# Minibinder mutants against an MD-2-related lipid-recognition protein

The target is an MD-2-related lipid-recognition domain-containing protein from Schizophora.

Target sequence: MRGFFVYYLKILWAFLVINESIASVTKLSPENVYKKILSLRSLPFEDCGSLYNVNYLNIESCSKVPCSMTRNSTVKVTVLFDDNGNGVSFLKHEVRWVFTYLKTKAAISPDPCDGDHNCILNVNESKSYWANIYVNPTLPVMRGSMLWEAKDENNKNLICFEVPVVITE

Starting binder, the first parent: SLRKFVKRYLKRAYRKLIRILRKQKRYLIKFFRKKNKKLGLSKKINRDPINVLKKYFKNLFKKYYKKYKMLIKLV

Predicted structure:
């Protein structure tokens, strides 16, 4: 009797979970459906503690990870995220190449926070940033990662994501 | 049997979901085009949105059915 009851509860729980998952997706607003499609089309990345929601990542000429990064080339990276409506007085983007024995800064252009990008917003809305990242020819031809951090005045990561890469000739 | 019932239930839920998406297709595509323009995103992101969602939900329902089968085995 107890084993039969536990078995029945597991089945009921499975049905409830399935129904909740279906309902939560099918009742979403057009905005949430849009974000779902963005997430499905996004390049896979590891979130390393972002306070904002990173919704979408695209790296030019990269359809799967690890991304092949040709030396002496420039790749465009586009990030879509939601700010949380809390104000920040400072936002600094830092992009680094991470290898087993080396962490080195990536050259980015333009600065995502120049006057036209309006990096500091006190609005609860989705934002899109982009930058061109130069693959310096001095980088080792090996597997590593690209680490993107955007830090506030308290050195907190509002955005933090990491993508596996392979530096190629 | 209970397995057959769950499998039929999942298939009906999937078909209902796809019907809803198809009814909203034109509205969703129009909304997505406006959002992409505003955010400066490529048109390719919203290419074939119903097919993307169909594949996602099909795989999701397969995953739930696998979990259901594993839960039954734990008895």
């Amino acid at each position: 009797m107890r084993g039969f009851f536990v078995y029945y509860l597991k089945i009921l729980w499975a049905f409830l979970v399935i129904n909740e998952s279906i309902a939560s997706v099918t009742k979403l607003s057009p905005e949430n459906v849009y974000k779902k499609i963005l997430s499905l089309r996004s390049l896979p990345f590891e979130d390393c503690g972002s306070l904002y929601n990173v919704n979408y990542l695209n790296i030019e000429s990269c359809s799967k990870v690890p991304c092949s990064m040709t030396r002496n080339s420039t790749v465009k990276v586009t990030v879509l995220f939601d700010d949380n409506g809390n104000g920040v007085s400072f936002l600094k983007h830092e992009v680094r190449w991470v290898f087993t024995y080396l962490k080195t800064k990536a050259a980015i252009s333009p600065d995502p926070c120049d006057g036209d990008h309006n990096c500091i917003l006190n609005v609860n809305e989705s934002k899109s940033y982009w930058a061109n990242i130069y693959v310096n020819p001095t980088l080792p031809v090996m597997r590593g990662s690209m680490l993107w951090e955007a830090k506030d005045e308290n050195n907190k990561n509002l955005i933090c994501f990491e993508v596996p890469v392979v530096i190629t000739e | 049997s209970l397995r057959k019932f769950v499998k039929r239930y999942l298939k009906r839920a999937y078909r209902k979901l796809i019907r809803i998406l198809r009814k909203q297709k034109r509205y969703l595509i129009k909304f997505f085009r406006k959002k992409n323009k505003k955010l400066g995103l490529s048109k390719k992101i919203n290419r074939d949105p119903i097919n993307v969602l169909k594949k996602y939900f099909k795989n999701l329902f397969k995953k739930y059915y696998k979990k259901y089968k594993m839960l039954i085995k734990l008895v």

All structures and changes in binding described here come from a model's predictions of each interface, not from measurements.

## Around target Pro30 and Glu31

Mutating binder phenylalanine 31 to isoleucine and tyrosine 68 to leucine is predicted to destabilize the complex. In helix 1, Phe31 lies against target Pro30 and Glu31, whereas isoleucine reaches only Pro30. In helix 2, Leu68 settles onto target Ala14, but binder Leu71 leaves target Trp13. Either loss could contribute, and the parent is kept.

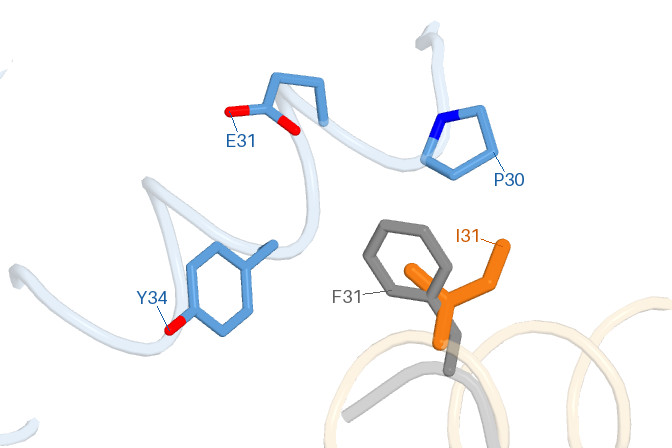
Phenylalanine 31 to isoleucine, with the old side chain in gray, the new one in orange, and target Pro30, Glu31 and Tyr34 in blue. Each close-up shows one of several predicted models, with close polar atoms joined by dashes; some don't hold up in repeat predictions, and the text doesn't count them.

Lysine 35 to tyrosine, paired with lysine 44 to alanine, is also predicted to destabilize the complex. Binder Lys35 forms a salt bridge with target Glu31 and rests against target Tyr34. Tyrosine touches both but cannot pair with the charge. That loss plausibly outweighs the backbone hydrogen bond that Ala44, in helix 2, gains to target Arg41.

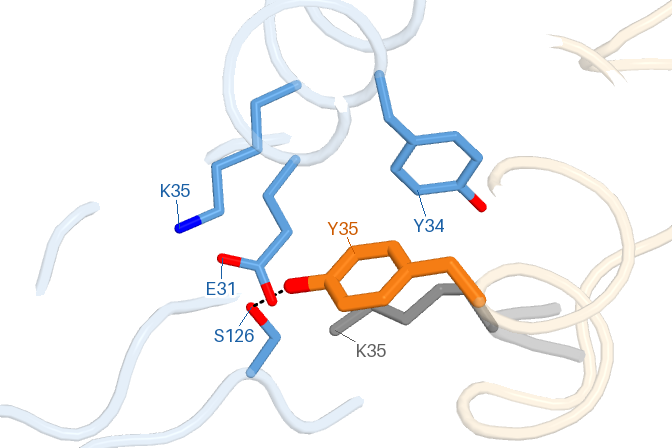
Binder lysine 35 to tyrosine, beside target Glu31, Tyr34 and Ser126.

A less stable complex is predicted for tyrosine 9 to leucine with phenylalanine 31 to lysine. Tyr9, early in helix 1, contacts target Phe15 and Ile18 and hydrogen bonds to Asn19, while leucine only grazes Phe15. Lys31 keeps target Pro30 but loses Glu31, despite their opposite charges. The binder also shifts and trades other helix 1 contacts, so the cost cannot be assigned to either mutation.

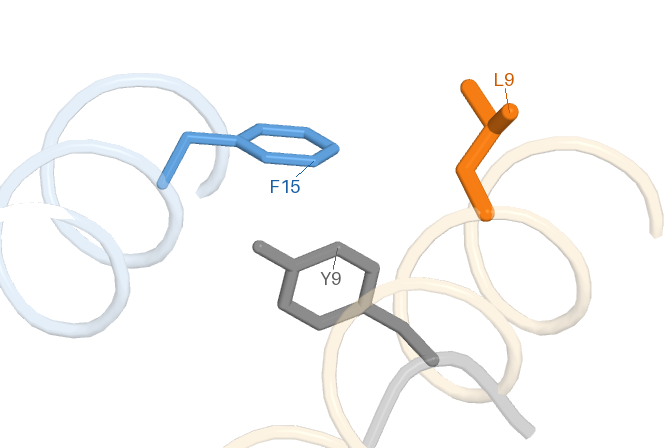
Tyrosine 9 to leucine near target Phe15, with the parent overlaid on the new pose.

Together, leucine 17 to valine and phenylalanine 31 to glutamate are predicted to destabilize the complex. Val17 gives helix 1 a new contact with target Ile22, but Glu31 of the binder finds no steady partner, and binder Tyr56 loses its hydrogen bond to target Lys36. A carboxylate is probably a poor replacement for a ring beside the target's own Glu31.

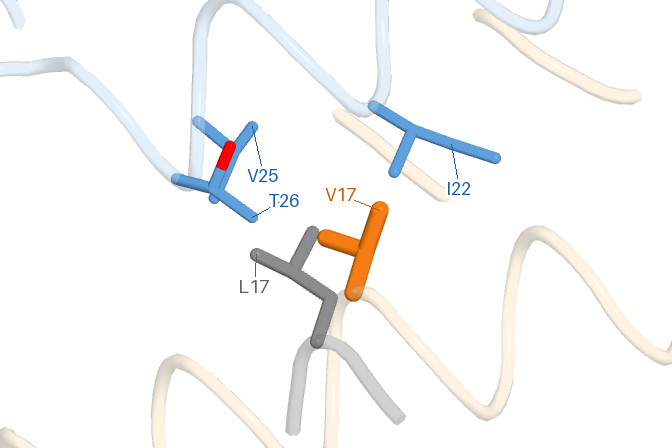
Leucine 17 to valine, with target Ile22, Val25 and Thr26.

## Along the target's N-terminal helix

With the starting binder still the parent, valine 6 to alanine and isoleucine 72 to methionine leave predicted stability about the same. Position 6, in helix 1, has no steady contact in either form. Met72, late in helix 2, reaches target Lys10, and binder Val52 picks up target Ile37, without evident benefit. Neutral mutants like this one are not carried forward.

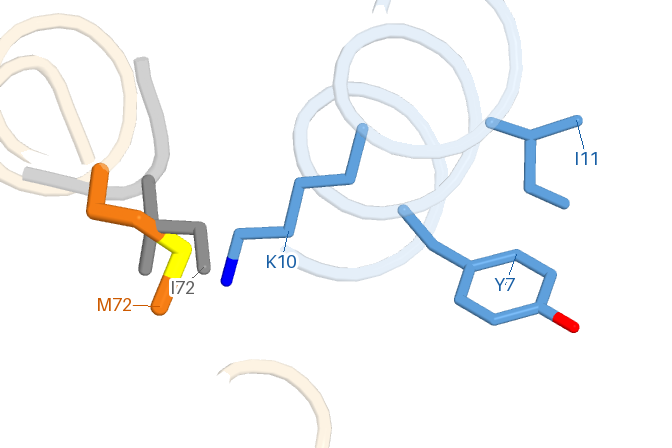
Isoleucine 72 to methionine, near target Tyr7, Lys10 and Ile11.

The mutant carrying tyrosine 9 to isoleucine and isoleucine 72 to leucine is predicted to form a complex about as stable as the parent's. Ile9 retains target Ile18 but gives up Phe15 and the hydrogen bond to Asn19. Leu72 meets target Lys10, and binder Lys44 gains a backbone hydrogen bond to target Arg41. Either the tyrosine's extra contacts are dispensable here or the gains offset their loss.

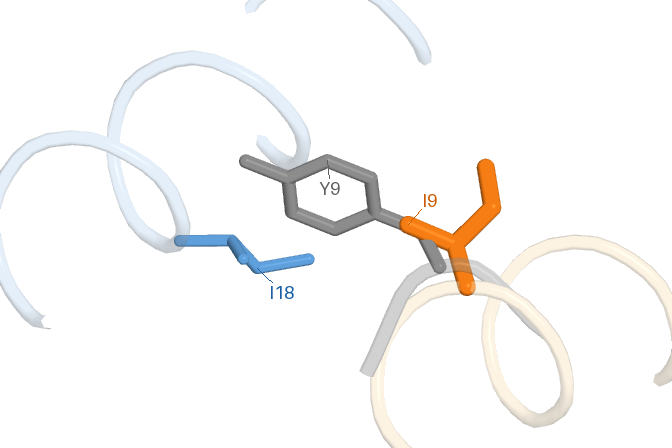
Tyrosine 9 to isoleucine beside target Ile18, with the parent overlaid on the new pose.

Changing leucine 10 to alanine and leucine 71 to methionine has little predicted effect on stability. The short Ala10 only brushes target Ile18, which binder Phe61 now contacts, perhaps in compensation. The Lys44 backbone hydrogen bond appears again. Methionine, flexible and nonpolar, takes over leucine's place against target Trp13.

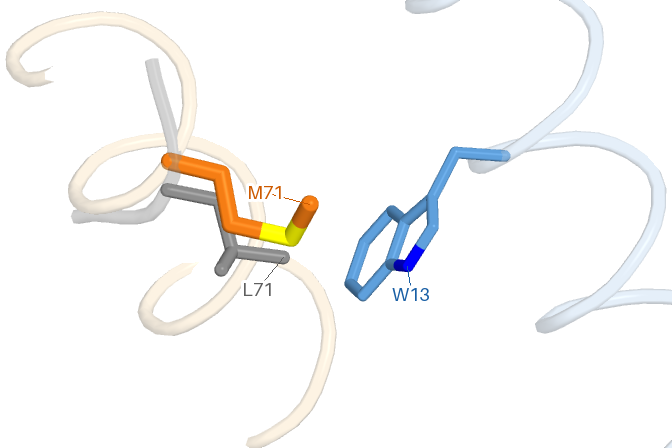
Leucine 71 to methionine beside target Trp13, with the parent overlaid on the new pose.

Phenylalanine 31 to leucine, combined with leucine 74 to glutamate, is predicted to destabilize the complex. Leu31 holds target Pro30 and loses Glu31, as isoleucine does. At the end of helix 2, position 74 only skims target Lys10 in either form, with no salt bridge from the glutamate. The recurring pattern suggests that hydrophobicity alone is not enough at position 31.

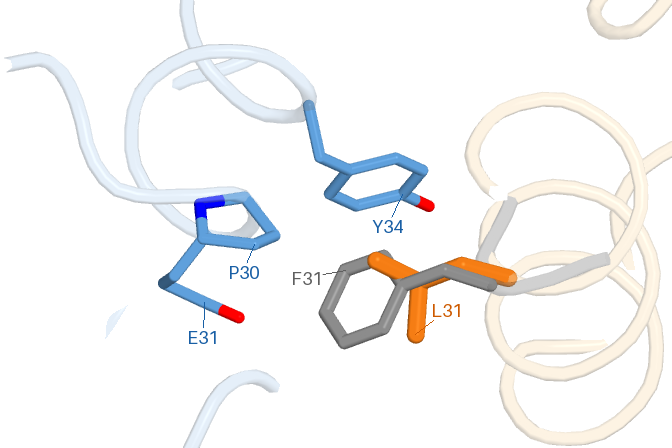
Phenylalanine 31 to leucine, with target Pro30, Glu31 and Tyr34.

No appreciable change in stability is predicted for leucine 2 to isoleucine with valine 75 to lysine, at opposite ends of the binder. Ile2 preserves the nonpolar contact with target Ile11. Lys75 loses only valine's faint touch on target Lys10, so there is probably little at stake.

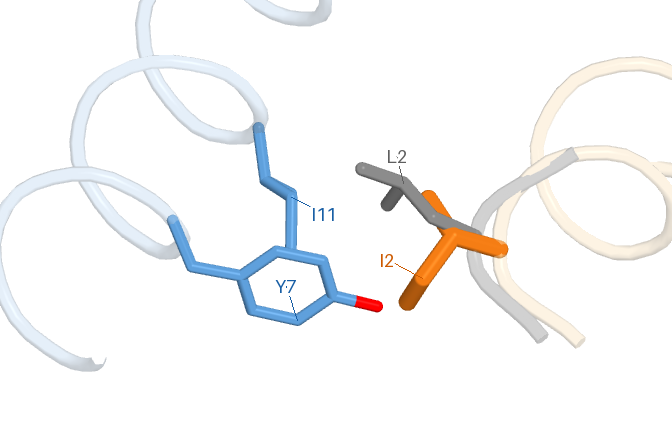
Leucine 2 to isoleucine, near target Tyr7 and Ile11.

## Helix 2 and the neighboring face of helix 1

Valine 52 to tyrosine and leucine 53 to tyrosine are together predicted to be neutral for the complex. In the parent, these helix 2 residues touch target Leu40 and Ile37, respectively. Tyr52 spreads across target Val33, Lys36, Ile37 and Leu40, while Tyr53 meets target Leu28 and Val33 and hydrogen bonds to that leucine's backbone. However, the binder shifts, and its Leu2, Tyr9 and Leu10 lose target Ile11, Phe15 and Ile18. Local gains appear to be cancelled by distant losses.

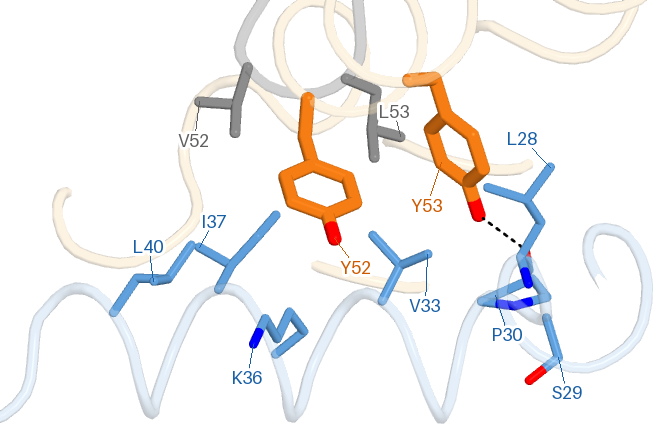
Valine 52 to tyrosine and leucine 53 to tyrosine, among target Leu28, Val33, Lys36, Ile37 and Leu40.

Predicted stability also holds level with arginine 47 to isoleucine and phenylalanine 57 to tryptophan. Trp57 keeps target Val25, adds Ser21 and Ile22, and hydrogen bonds to Ser21, which a phenyl ring cannot do. Ile47 loses the backbone hydrogen bond to target Arg41, and binder Tyr56 loses its bond to target Lys36. With nearby nonpolar contacts also rearranging, the exchange seems roughly even.

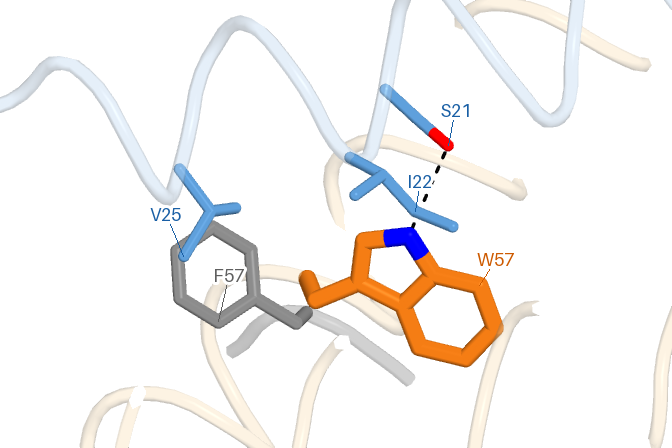
Phenylalanine 57 to tryptophan near target Ser21, Ile22 and Val25, with the parent overlaid on the new pose.

Tyrosine 27 to phenylalanine with leucine 71 to tryptophan is predicted neither to stabilize nor to destabilize the complex. Phe27 in helix 1 still lies against target Pro30, suggesting that the hydroxyl is unnecessary. The bulky Trp71 trades target Trp13 for Leu9 and Lys10.

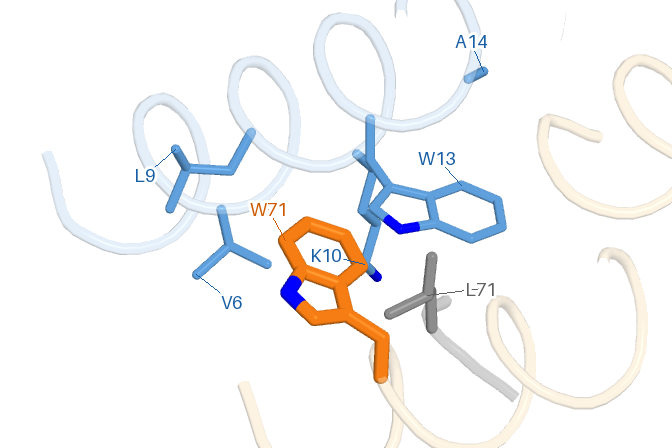
Leucine 71 to tryptophan, with target Leu9, Lys10 and Trp13.

For arginine 47 to lysine and valine 75 to isoleucine, the predicted complex is about as stable as before. Lys47 maintains the backbone hydrogen bond to target Arg41. The larger terminal Ile75 sits against target Tyr7 and Lys10, a gain possibly balanced by the loss of binder Tyr56's hydrogen bond to target Lys36.

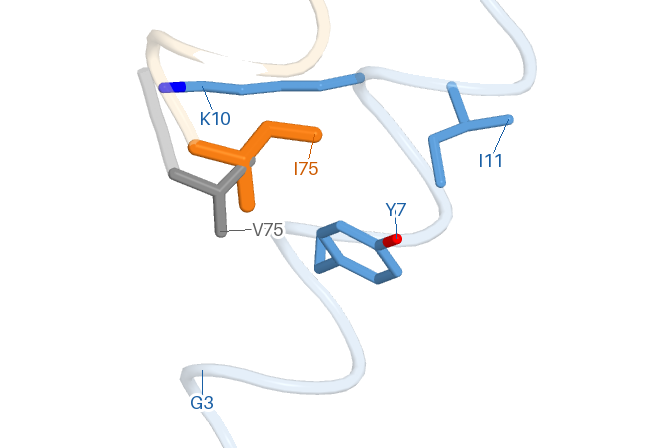
Valine 75 to isoleucine, beside target Tyr7, Lys10 and Ile11.

Mutating phenylalanine 32 to methionine and valine 52 to tryptophan is predicted to destabilize the complex. From helix 1, Phe32 covers target Val33, Tyr34 and Ile37. Methionine misses Val33, and binder Leu28 comes away from target Pro30. Trp52 keeps target Leu40 and adds Arg41, but this and other new contacts do not rescue the mutant. A rigid ring may fill the patch at position 32 better, although the tryptophan could also be responsible.

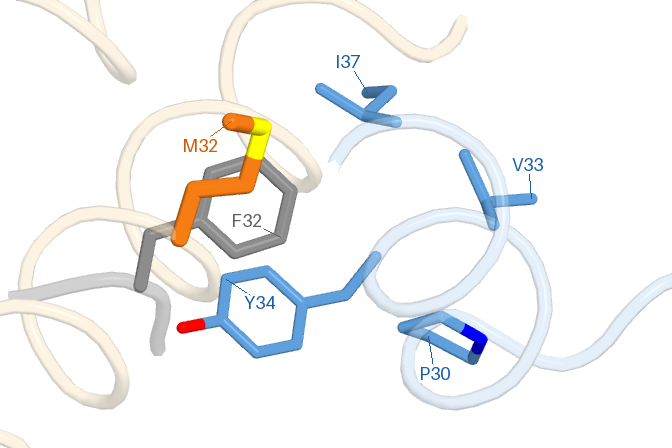
Phenylalanine 32 to methionine, with target Pro30, Val33, Tyr34 and Ile37.

## Both helices, from target Ala14 to Arg41

Phenylalanine 31 to tryptophan, with valine 52 to alanine, is predicted to stabilize the complex. Trp31 retains target Pro30 and Glu31 and extends to Tyr34. Ala52 only grazes target Leu40 and Arg41, where valine rests against Leu40. A benefit from the broader aromatic surface would fit the losses in every nonaromatic mutant at position 31, though the smaller residue at 52 may contribute. This mutant becomes the parent.

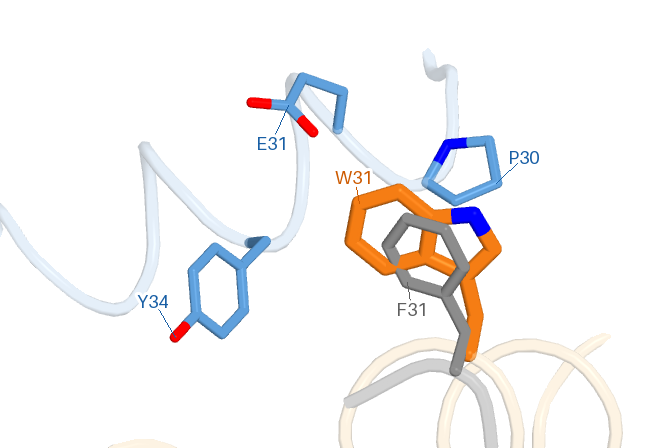
Phenylalanine 31 to tryptophan, with target Pro30, Glu31 and Tyr34.

On this parent, leucine 10 to isoleucine and alanine 13 to lysine give a complex predicted to be more stable. Ala13 has no steady contact, whereas Lys13 lies along target Ile18 and Ile22 and hydrogen bonds to Asn19. Lysine's long hydrocarbon stem and polar tip plausibly suit this mixed surface. Position 10 stays marginal, moving from target Val17 toward Ala14, Phe15 and Ile18.

The binder also shifts. Its Val6, Tyr9 and Lys16 gain contacts with target Phe15, Asn19 and Ile22, respectively, while its Ile45 and Arg47 lose their backbone hydrogen bonds to target Arg41. Both mutations are carried forward.

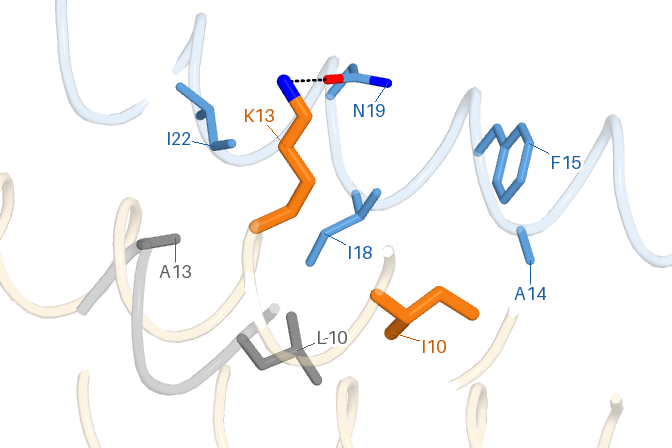
Leucine 10 to isoleucine and alanine 13 to lysine near target Phe15, Ile18, Asn19 and Ile22, with the parent overlaid on the new pose.

Adding proline 49 to leucine and lysine 67 to isoleucine, both in helix 2, is predicted to stabilize the complex further. Pro49 scarcely reaches target Ile37 and Leu38, but leucine nestles against both and against Arg41, which binder Asp48 no longer presses against. Ile67 gives up lysine's hydrogen bond to target Ser21 and most of its contact with Val17. Better filling of the nonpolar patch at 49 is the likelier explanation, though neither mutation is tested alone. Both are kept.

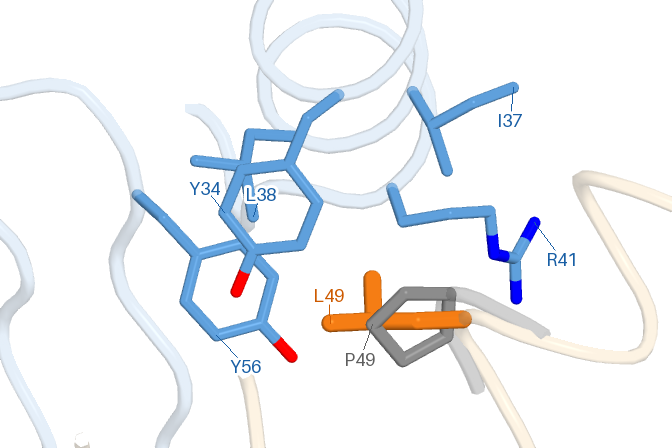
Proline 49 to leucine, among target Tyr34, Ile37, Leu38, Arg41 and Tyr56.

## The whole interface

The best design overall carries Ile10, Lys13, Trp31, Leu49, Ala52 and Ile67, and is predicted to form a far more stable complex than the starting binder.

Final sequence: SLRKFVKRYIKRKYRKLIRILRKQKRYLIKWFRKKNKKLGLSKKINRDLINALKKYFKNLFKKYYKIYKMLIKLV

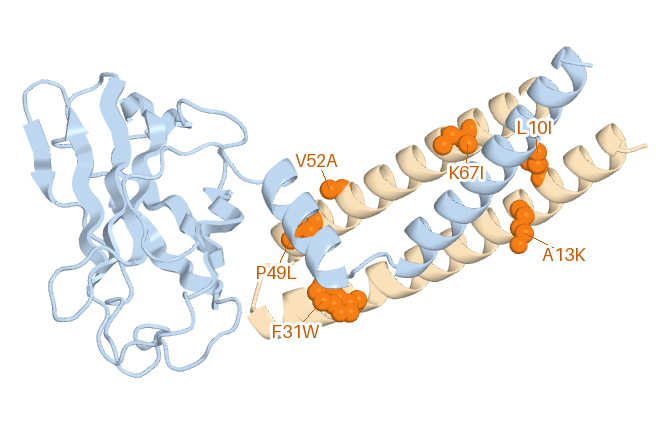
The final complex, with the target in pale blue, the binder in pale orange and side chains that differ from the start as orange spheres.

The predictions favor aromatic coverage of the target from Pro30 to Ile37. Binder position 31 does best with a large ring, beside phenylalanine at 32 and a lysine at 35 that pairs with target Glu31. Binder Asn36 hydrogen bonds to target Tyr34, and Leu39, Leu41 and Ile45 extend the nonpolar surface onto the target's strands, although these positions are untested.

Elsewhere, the favored design places a long side chain with a polar tip at 13, across target Ile18, Asn19 and Ile22, and an aliphatic one at 49, against target Ile37 and Leu38. A small residue suffices at 52. Nonpolar residues at 2 and 71 meet the target's N-terminal helix and tolerate similar replacements. Since all mutations come in pairs, these preferences are inferences.

The predictions argue against aliphatic or charged residues at 31, and against giving up the ring at 32 or the salt bridge at 35. They show no net reward for mutants with extra bulk at 52, 53, 57 or 71, where new contacts come with the loss of existing ones.